Q: The target is an RNA methyltransferase from Actinomycetota: MAYDEDLAHRVRELLSGEQGVEEKPMFGGLAFLVDGNMAVVVSGQGGLMVRVRPEETAKLLSREHVAPMVMRGRQMRGWLRVSSAGLETKRQLRPWVSRGMDYARSLPPKERGYASRRGRRSS

The starting design is a 67-residue minibinder: MSDEEKVEILLQIAIELGENKEYQHFGDIGIAFYSSPINKEKFIKMVIKELKKDGLEEYLKRLEENQ

This is the structural model for those sequences.
């Protein structure tokens, strides 16, 4: 199954001019990263996974179309799923994309591992 | 152990490690698969490969503990 190409296009358009943004297809979805940190994922099952500030998670779960990530009876903080019904317009989509980008940008850049190690390792 | 059981364990490991800023790439892999759980074999191989690259092989013992 492939991700929703129309939603992916709409996310891409909202981010067109943002610095440090990269797209990565992963499994059945399309991840958008800023400075190596995943901000949002266009889900292969529909909707958008959004990275949020952990302390905002509970508040945002009260909104329509928002679902938590739960593992072994424990709610995971900092990630939400927003269903397609809550993303039909730019007015609905933009705040979620902005929220994910804002939080991801607040994190340390994540390119120190794979690519940057080549420049530091003696071979 | 079935691929379904391996996925459950490795997904938990990936998400738990991703709470550590040093290991956020595990969290990203976990979230990407959680949102689109297609190709279990690729997910299993990817997480195991990353665990070995980061010197975290001790986590692989959890795959044996379910025997």
């Amino acid at each position: 199954m492939a991700y929703d190409e129309d939603l992916a296009h709409r996310v891409r358009e909202l981010l067109s001019g943002e610095q440090g943004v990269e797209e990565k297809p992963m499994f059945g979805g399309l991840a958008f990263l800023v400075d190596g940190n995943m901000a949002v994922v266009v889900s292969g099952q529909g909707g958008l996974m959004v990275r949020v500030r952990p302390e905002e998670t509970a508040k945002l779960l009260s909104r329509e179309h928002v679902a938590p990530m739960v593992m072994r009876g424990r709610q995971m903080r900092g990630w939400l799923r927003v269903s397609s019904a809550g993303l039909e317009t730019k007015r609905q989509l933009r705040p979620w994309v902005s929220r994910g980008m804002d939080y991801a940008r607040s994190l340390p850049p994540k390119e120190r591992g794979y690519a940057s190690r080549r420049g530091r390792r003696s071979s | 152990m079935s691929d379904e059981e391996k996925v459950e364990i490795l997904l938990q490991i990936a998400i738990e490690l991703g709470e550590n800023k040093e290991y956020q790439h595990f969290g990203d892999i976990g979230i990407a698969f959680y949102s689109s759980p297609i190709n279990k074999e690729k997910f299993i191989k990817m997480v195991i490969k990353e665990l070995k690259k980061d010197g975290l092989e001790e986590y692989l013992k959890r795959l044996e503990e379910n025997q």

How does it sit on the target?

A: Every structure and binding effect here is computed, not measured. The binder's second helix lies against the target's Met26, Phe27, Met69 and Trp79, and forms salt bridges with its Arg51 and Lys110. Helix 1 meets the target loop around Met71 and Arg72, while helix 3 helps surround the target's Phe27.

Q: In the loop after helix 2, the binder's Ile38 touches the target's Met1. What does I38L do?

A: Predicted binding is essentially unchanged, so the starting design stays. Leu38 touches the target's Ala2 and makes a backbone-to-backbone hydrogen bond with its Phe27. These similar side chains seem interchangeable here.

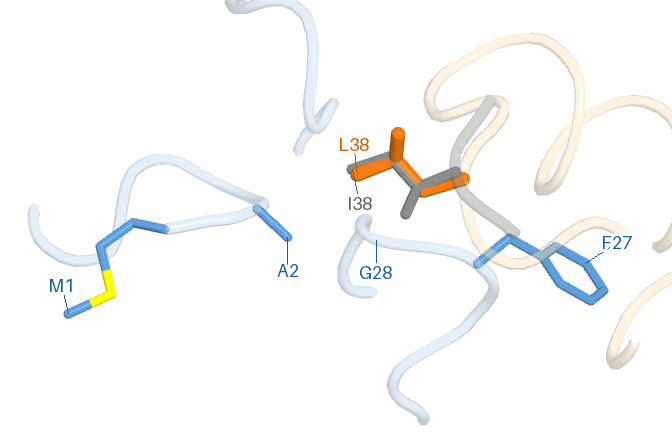
I38L, with the old side chain gray, the new one orange, and target Met1, Ala2 and Phe27 blue. The close-ups each come from a single predicted structure, whose polar contacts are dashed; the description keeps to bonds found in a majority of the models.

Q: Gln12, in binder helix 1, rests on the target's Met71 and hydrogen-bonds to its Arg72. What about Q12E?

A: The mutant ranks about the same and is set aside. Glu12 forms a salt bridge with target Arg72 but leaves Met71, perhaps an even trade.

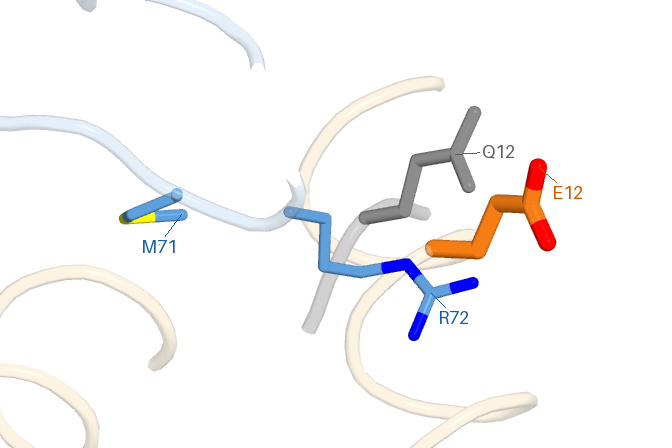
Q12E beside target Met71 and Arg72.

Q: Asp28, in binder helix 2, touches the target's Met38 and pairs with its Arg51 and Lys110. How does D28E fare?

A: It is predicted to bind better and becomes the best design so far. Glu28 keeps those contacts, lies against target Arg51 and hydrogen-bonds to the backbone of target Met38. The binder's Gln24 also gains a hydrogen bond to that arginine. The extra methylene probably lets the carboxylate reach its partners more comfortably.

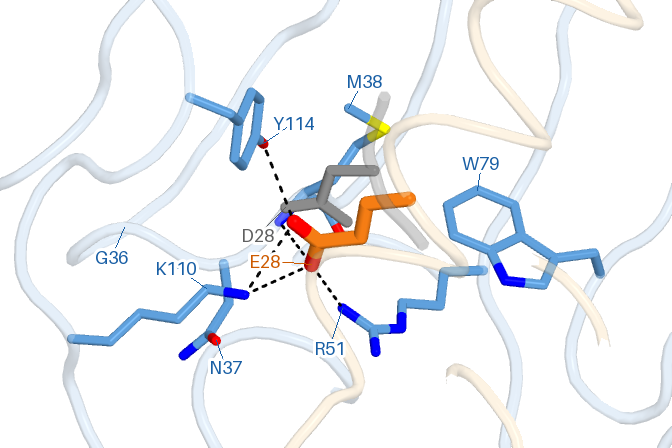
D28E among target Met38, Arg51 and Lys110.

Q: The binder's Ile31, in helix 2, contacts target Met69, Met76 and Trp79, while its Ile38 shares a backbone hydrogen bond with target Phe27. What if I31M and I38L come together?

A: The pair ranks far lower, with no reliable placement on the target. Since I38L alone is neutral in the starting design, suspicion falls on the flexible methionine, though I31M is not isolated.

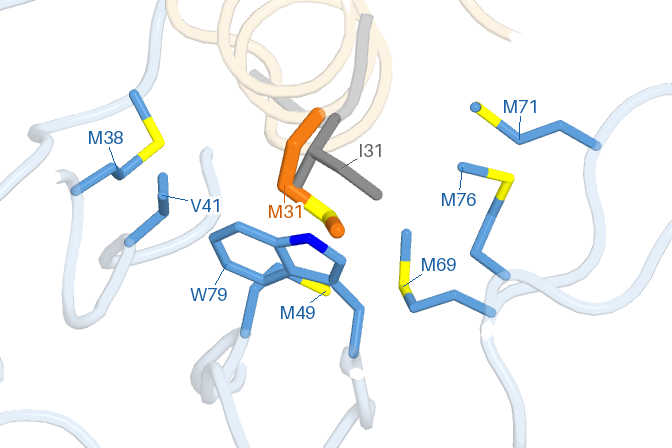
I31M overlaid on the earlier pose, near target Met69, Met76 and Trp79.

Q: Tyr34, in binder helix 2, lies against target Met69, Val70 and Met71 and hydrogen-bonds to that valine's backbone. And Y34E?

A: This mutation is expected to enhance affinity and is carried forward with Glu28. Glu34 still touches both methionines but loses the valine, so the contacts don't explain the gain. An acid may suit the target's nearby Arg81, although no salt bridge appears.

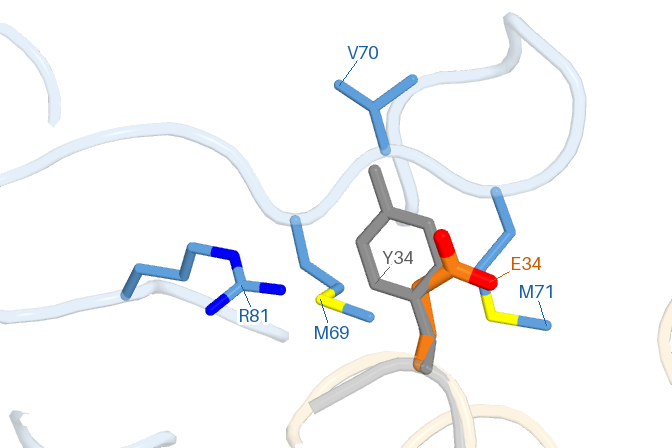
Y34E with target Met69, Val70, Met71 and Arg81.

Q: The binder's Glu28 holds target Met38, Arg51 and Lys110. What happens with E28M?

A: Predicted binding is sharply reduced, and no dependable pose emerges. Methionine has similar length but no charge, which suggests that the carboxylate's salt bridges and hydrogen bond matter.

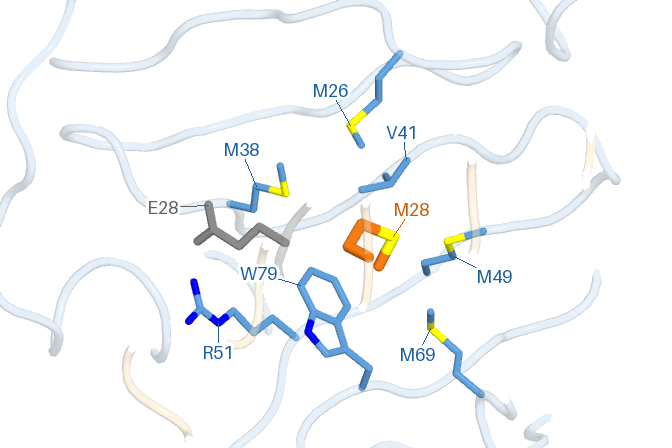
E28M near target Met38, Arg51 and Trp79.

Q: Phe33, in binder helix 2, leans on the target's Phe27. How does F33Y compare?

A: It ranks about level with the best design so far and is not kept. Tyr33 touches the same ring, so the added hydroxyl seems to offer little.

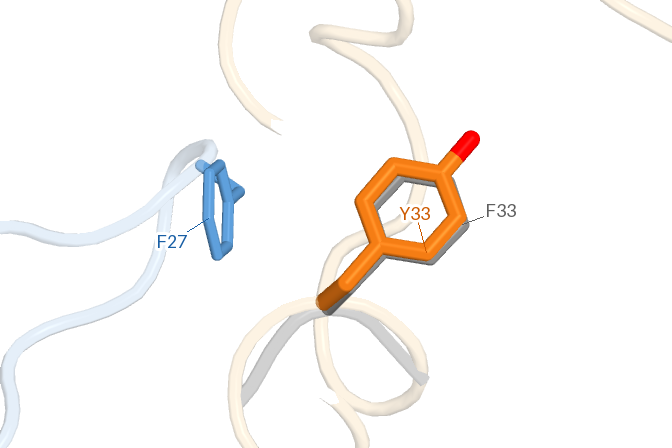
F33Y beside target Phe27.

Q: Its neighbour in the binder, Ala32, sits against target Met26 and Phe27. What does A32M do?

A: The mutant is expected to be a much weaker binder. Met32 keeps both contacts and adds the target's Gly29, Ala31, Met38 and Val41. The extra contacts may reflect crowding in a space suited to a methyl group.

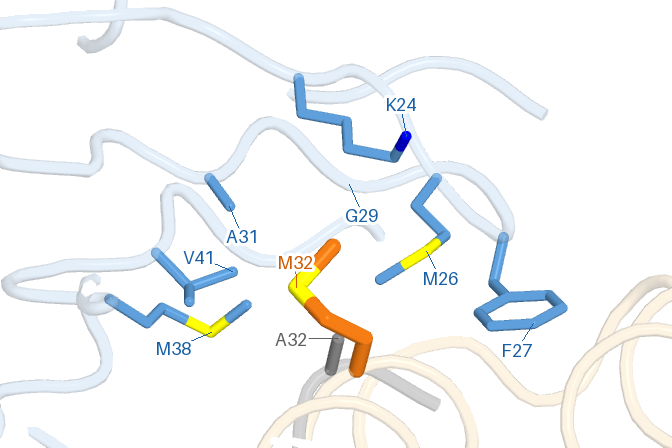
A32M among target Met26, Phe27, Met38 and Val41.

Q: The binder's Leu11, in helix 1, touches target Arg72, and its Lys53, in helix 3, grazes target Tyr114. What about L11W with K53M?

A: Together they rank far lower, and the binder's position becomes uncertain. The bulky tryptophan or the lost charge could be responsible, but their effects cannot be separated.

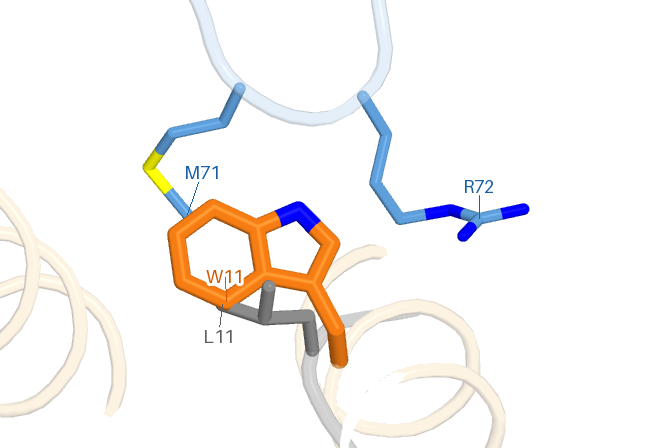
L11W overlaid on the earlier pose, beside target Met71 and Arg72.

Q: Glu8, in binder helix 1, forms a salt bridge with target Arg72, and the binder's Phe33 meets target Phe27. How do E8K and F33R fare together?

A: They are expected to reduce affinity greatly. The binder shifts, bringing Lys8 against target Phe27 and leaving its Arg33 without a steady partner. Reversing a charge beside an arginine and removing an aromatic contact could each contribute.

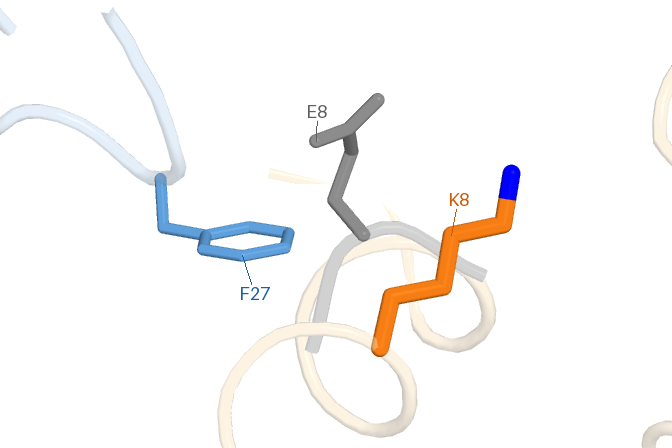
E8K near target Phe27, with the old binder overlaid on the new pose.

Q: Gly30, in binder helix 2, only brushes target Met71, much as the binder's Lys53 brushes target Tyr114. And G30Y with K53H?

A: This mutant is predicted to bind far worse. Tyr30 contacts target Met69, Val70 and Met71, while His53 finds no lasting contact. The pose moves, and the binder's Glu28 loses its hydrogen bond to target Met38 and its salt bridge to target Arg51. The new ring may pry the helix away, though neither mutation is isolated.

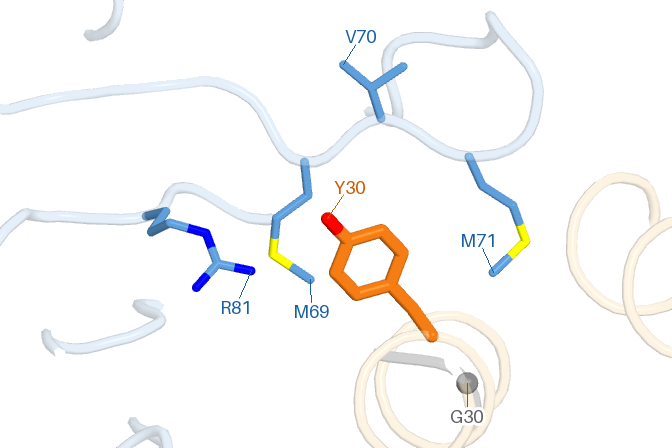
G30Y beside target Met69, Val70 and Met71.

Q: With the binder's Glu28 bonded to target Met38, Arg51 and Lys110, what does E28D do now that Y34E is in place?

A: It ranks far lower. Asp28 still touches target Met38 and pairs with Arg51, but lacks the hydrogen bond and the bridge to the lysine. Again, reach appears to matter alongside charge.

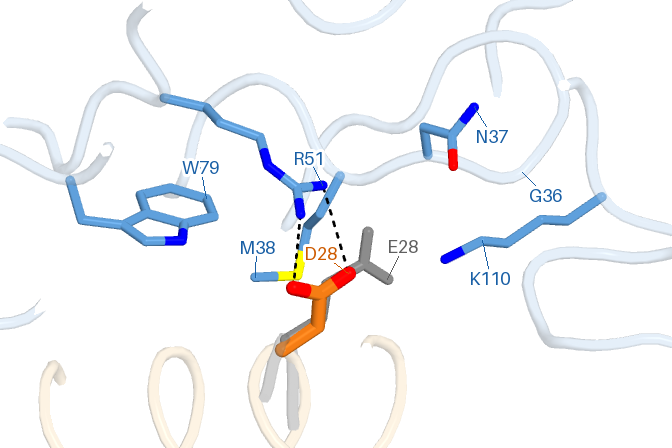
E28D among target Met38, Arg51 and Lys110.

Q: Gly27, in binder helix 2, has no steady target contact, and the binder's Ile38 now only skims target Met1 and Phe27. What about G27K with I38L?

A: Predicted binding is improved, and both mutations join the best design so far. Lys27 rests on target Met76, Leu38 makes a backbone hydrogen bond with target Phe27, and the binder's Glu28 gains contact with target Trp79. Lysine may also steady the helix better than glycine. I38L alone is neutral, but in a different background, so the credit stays with the pair.

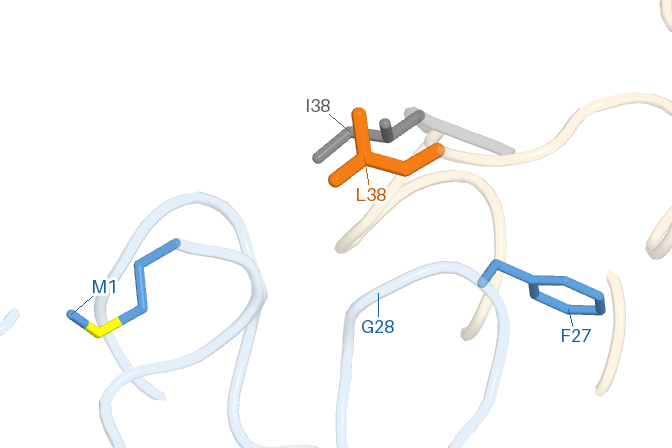
I38L near target Met1, Phe27 and Gly28.

Q: Ile29, in binder helix 2, touches the target's Phe27 and Tyr114. How does I29M do?

A: It is predicted to bind much worse, with no trustworthy pose to inspect. Isoleucine's compact, branched shape may fit these rings better than a flexible chain does.

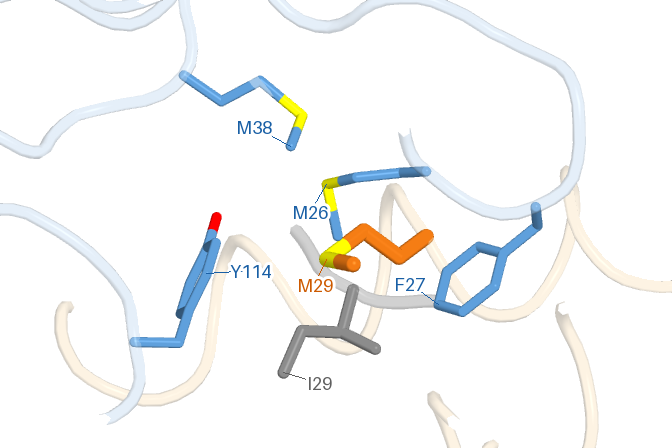
I29M overlaid on the earlier pose, near target Phe27 and Tyr114.

Q: Back at the binder's Ala32, against target Met26 and Phe27, what does A32V give?

A: The mutant ranks far lower and cannot be placed with confidence. Taken with A32M, this suggests there is little room for anything larger than alanine.

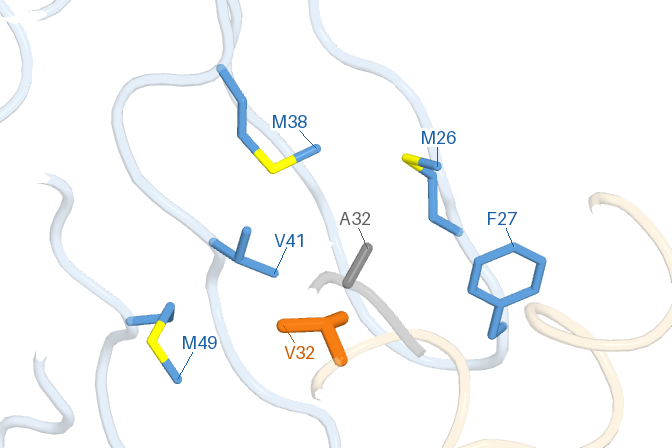
A32V overlaid on the earlier pose, near target Met26, Phe27 and Val41.

Q: The binder's Lys53 now lies against the target's Ala115. What is the effect of K53L?

A: It is expected to reduce affinity steeply, and the binding mode is unresolved. That modest contact doesn't explain so large a drop. Still, the result raises the possibility that losing this lysine also hurts the earlier pairs containing K53M and K53H.

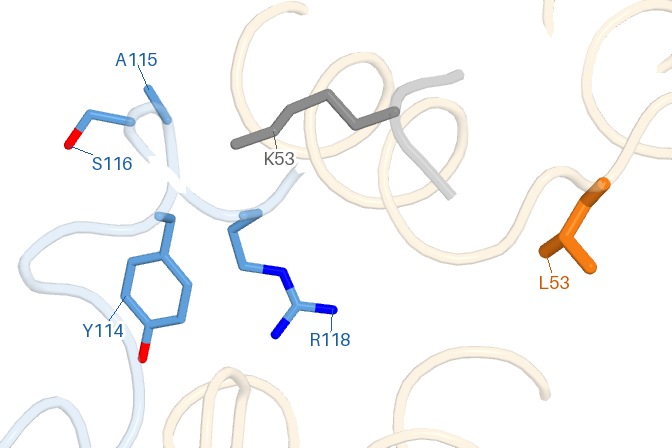
K53L overlaid on the earlier pose, near target Tyr114, Ala115 and Arg118.

Q: The binder's Glu34 touches target Met69 and Met71, and its backbone hydrogen-bonds to target Arg81. And E34T?

A: This is expected to be a far weaker binder, and no convincing pose is found. Threonine is short, uncharged and less comfortable in a helix, any of which might matter.

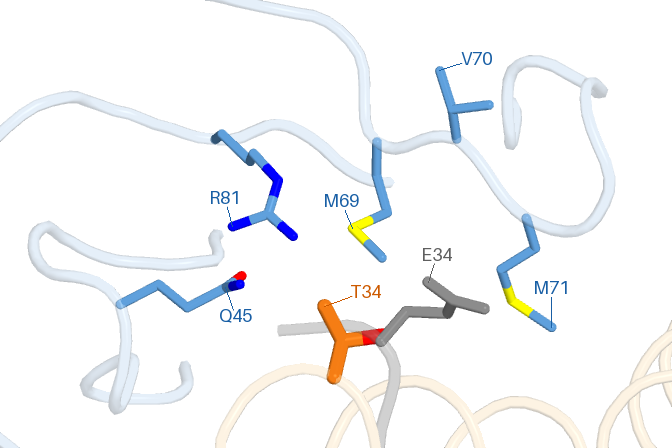
E34T overlaid on the earlier pose, near target Met69, Met71 and Arg81.

Q: Which design ranks highest overall?

A: The one carrying G27K, D28E, Y34E and I38L, which is predicted to bind far better than the start, with a confidently modelled interface: MSDEEKVEILLQIAIELGENKEYQHFKEIGIAFESSPLNKEKFIKMVIKELKKDGLEEYLKRLEENQ

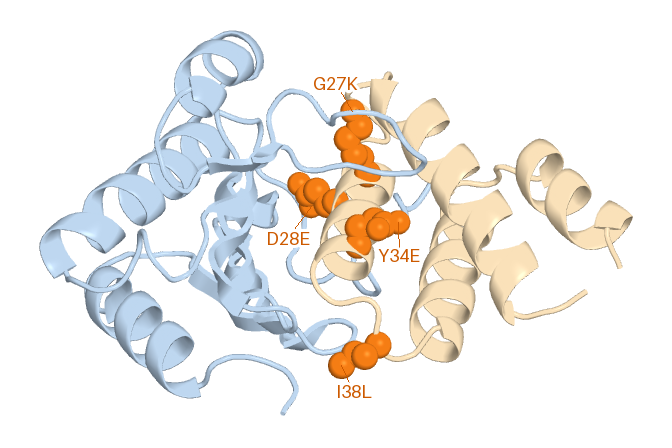
The whole final complex, with the target pale blue, the binder pale orange and side chains that differ from the start as orange spheres.

Q: So what does this target want from a binder?

A: The predictions favor an interface carried by helix 2. Binder position 28 needs both charge and reach, with glutamate engaging the target's Arg51, Lys110 and Met38 backbone. Beside it, they favor a closely fitted hydrophobic face: the binder's Ile29, a small Ala32 and an aromatic residue at 33 around target Phe27, and probably isoleucine at 31 against the target's methionines and Trp79. Glutamate is preferred to tyrosine or threonine at binder position 34, lysine is worth keeping at 53, and Lys27 with Leu38 is favored as a pair.

They argue against enlarging the binder's Ala32, shortening or neutralizing its Glu28, and replacing its Ile29 with methionine. Bulky rings at binder positions 11 and 30 and positive charges at 8 and 33 are also suspect, though seen only in paired mutations. On this surface, touching more of the target does not by itself improve predicted binding.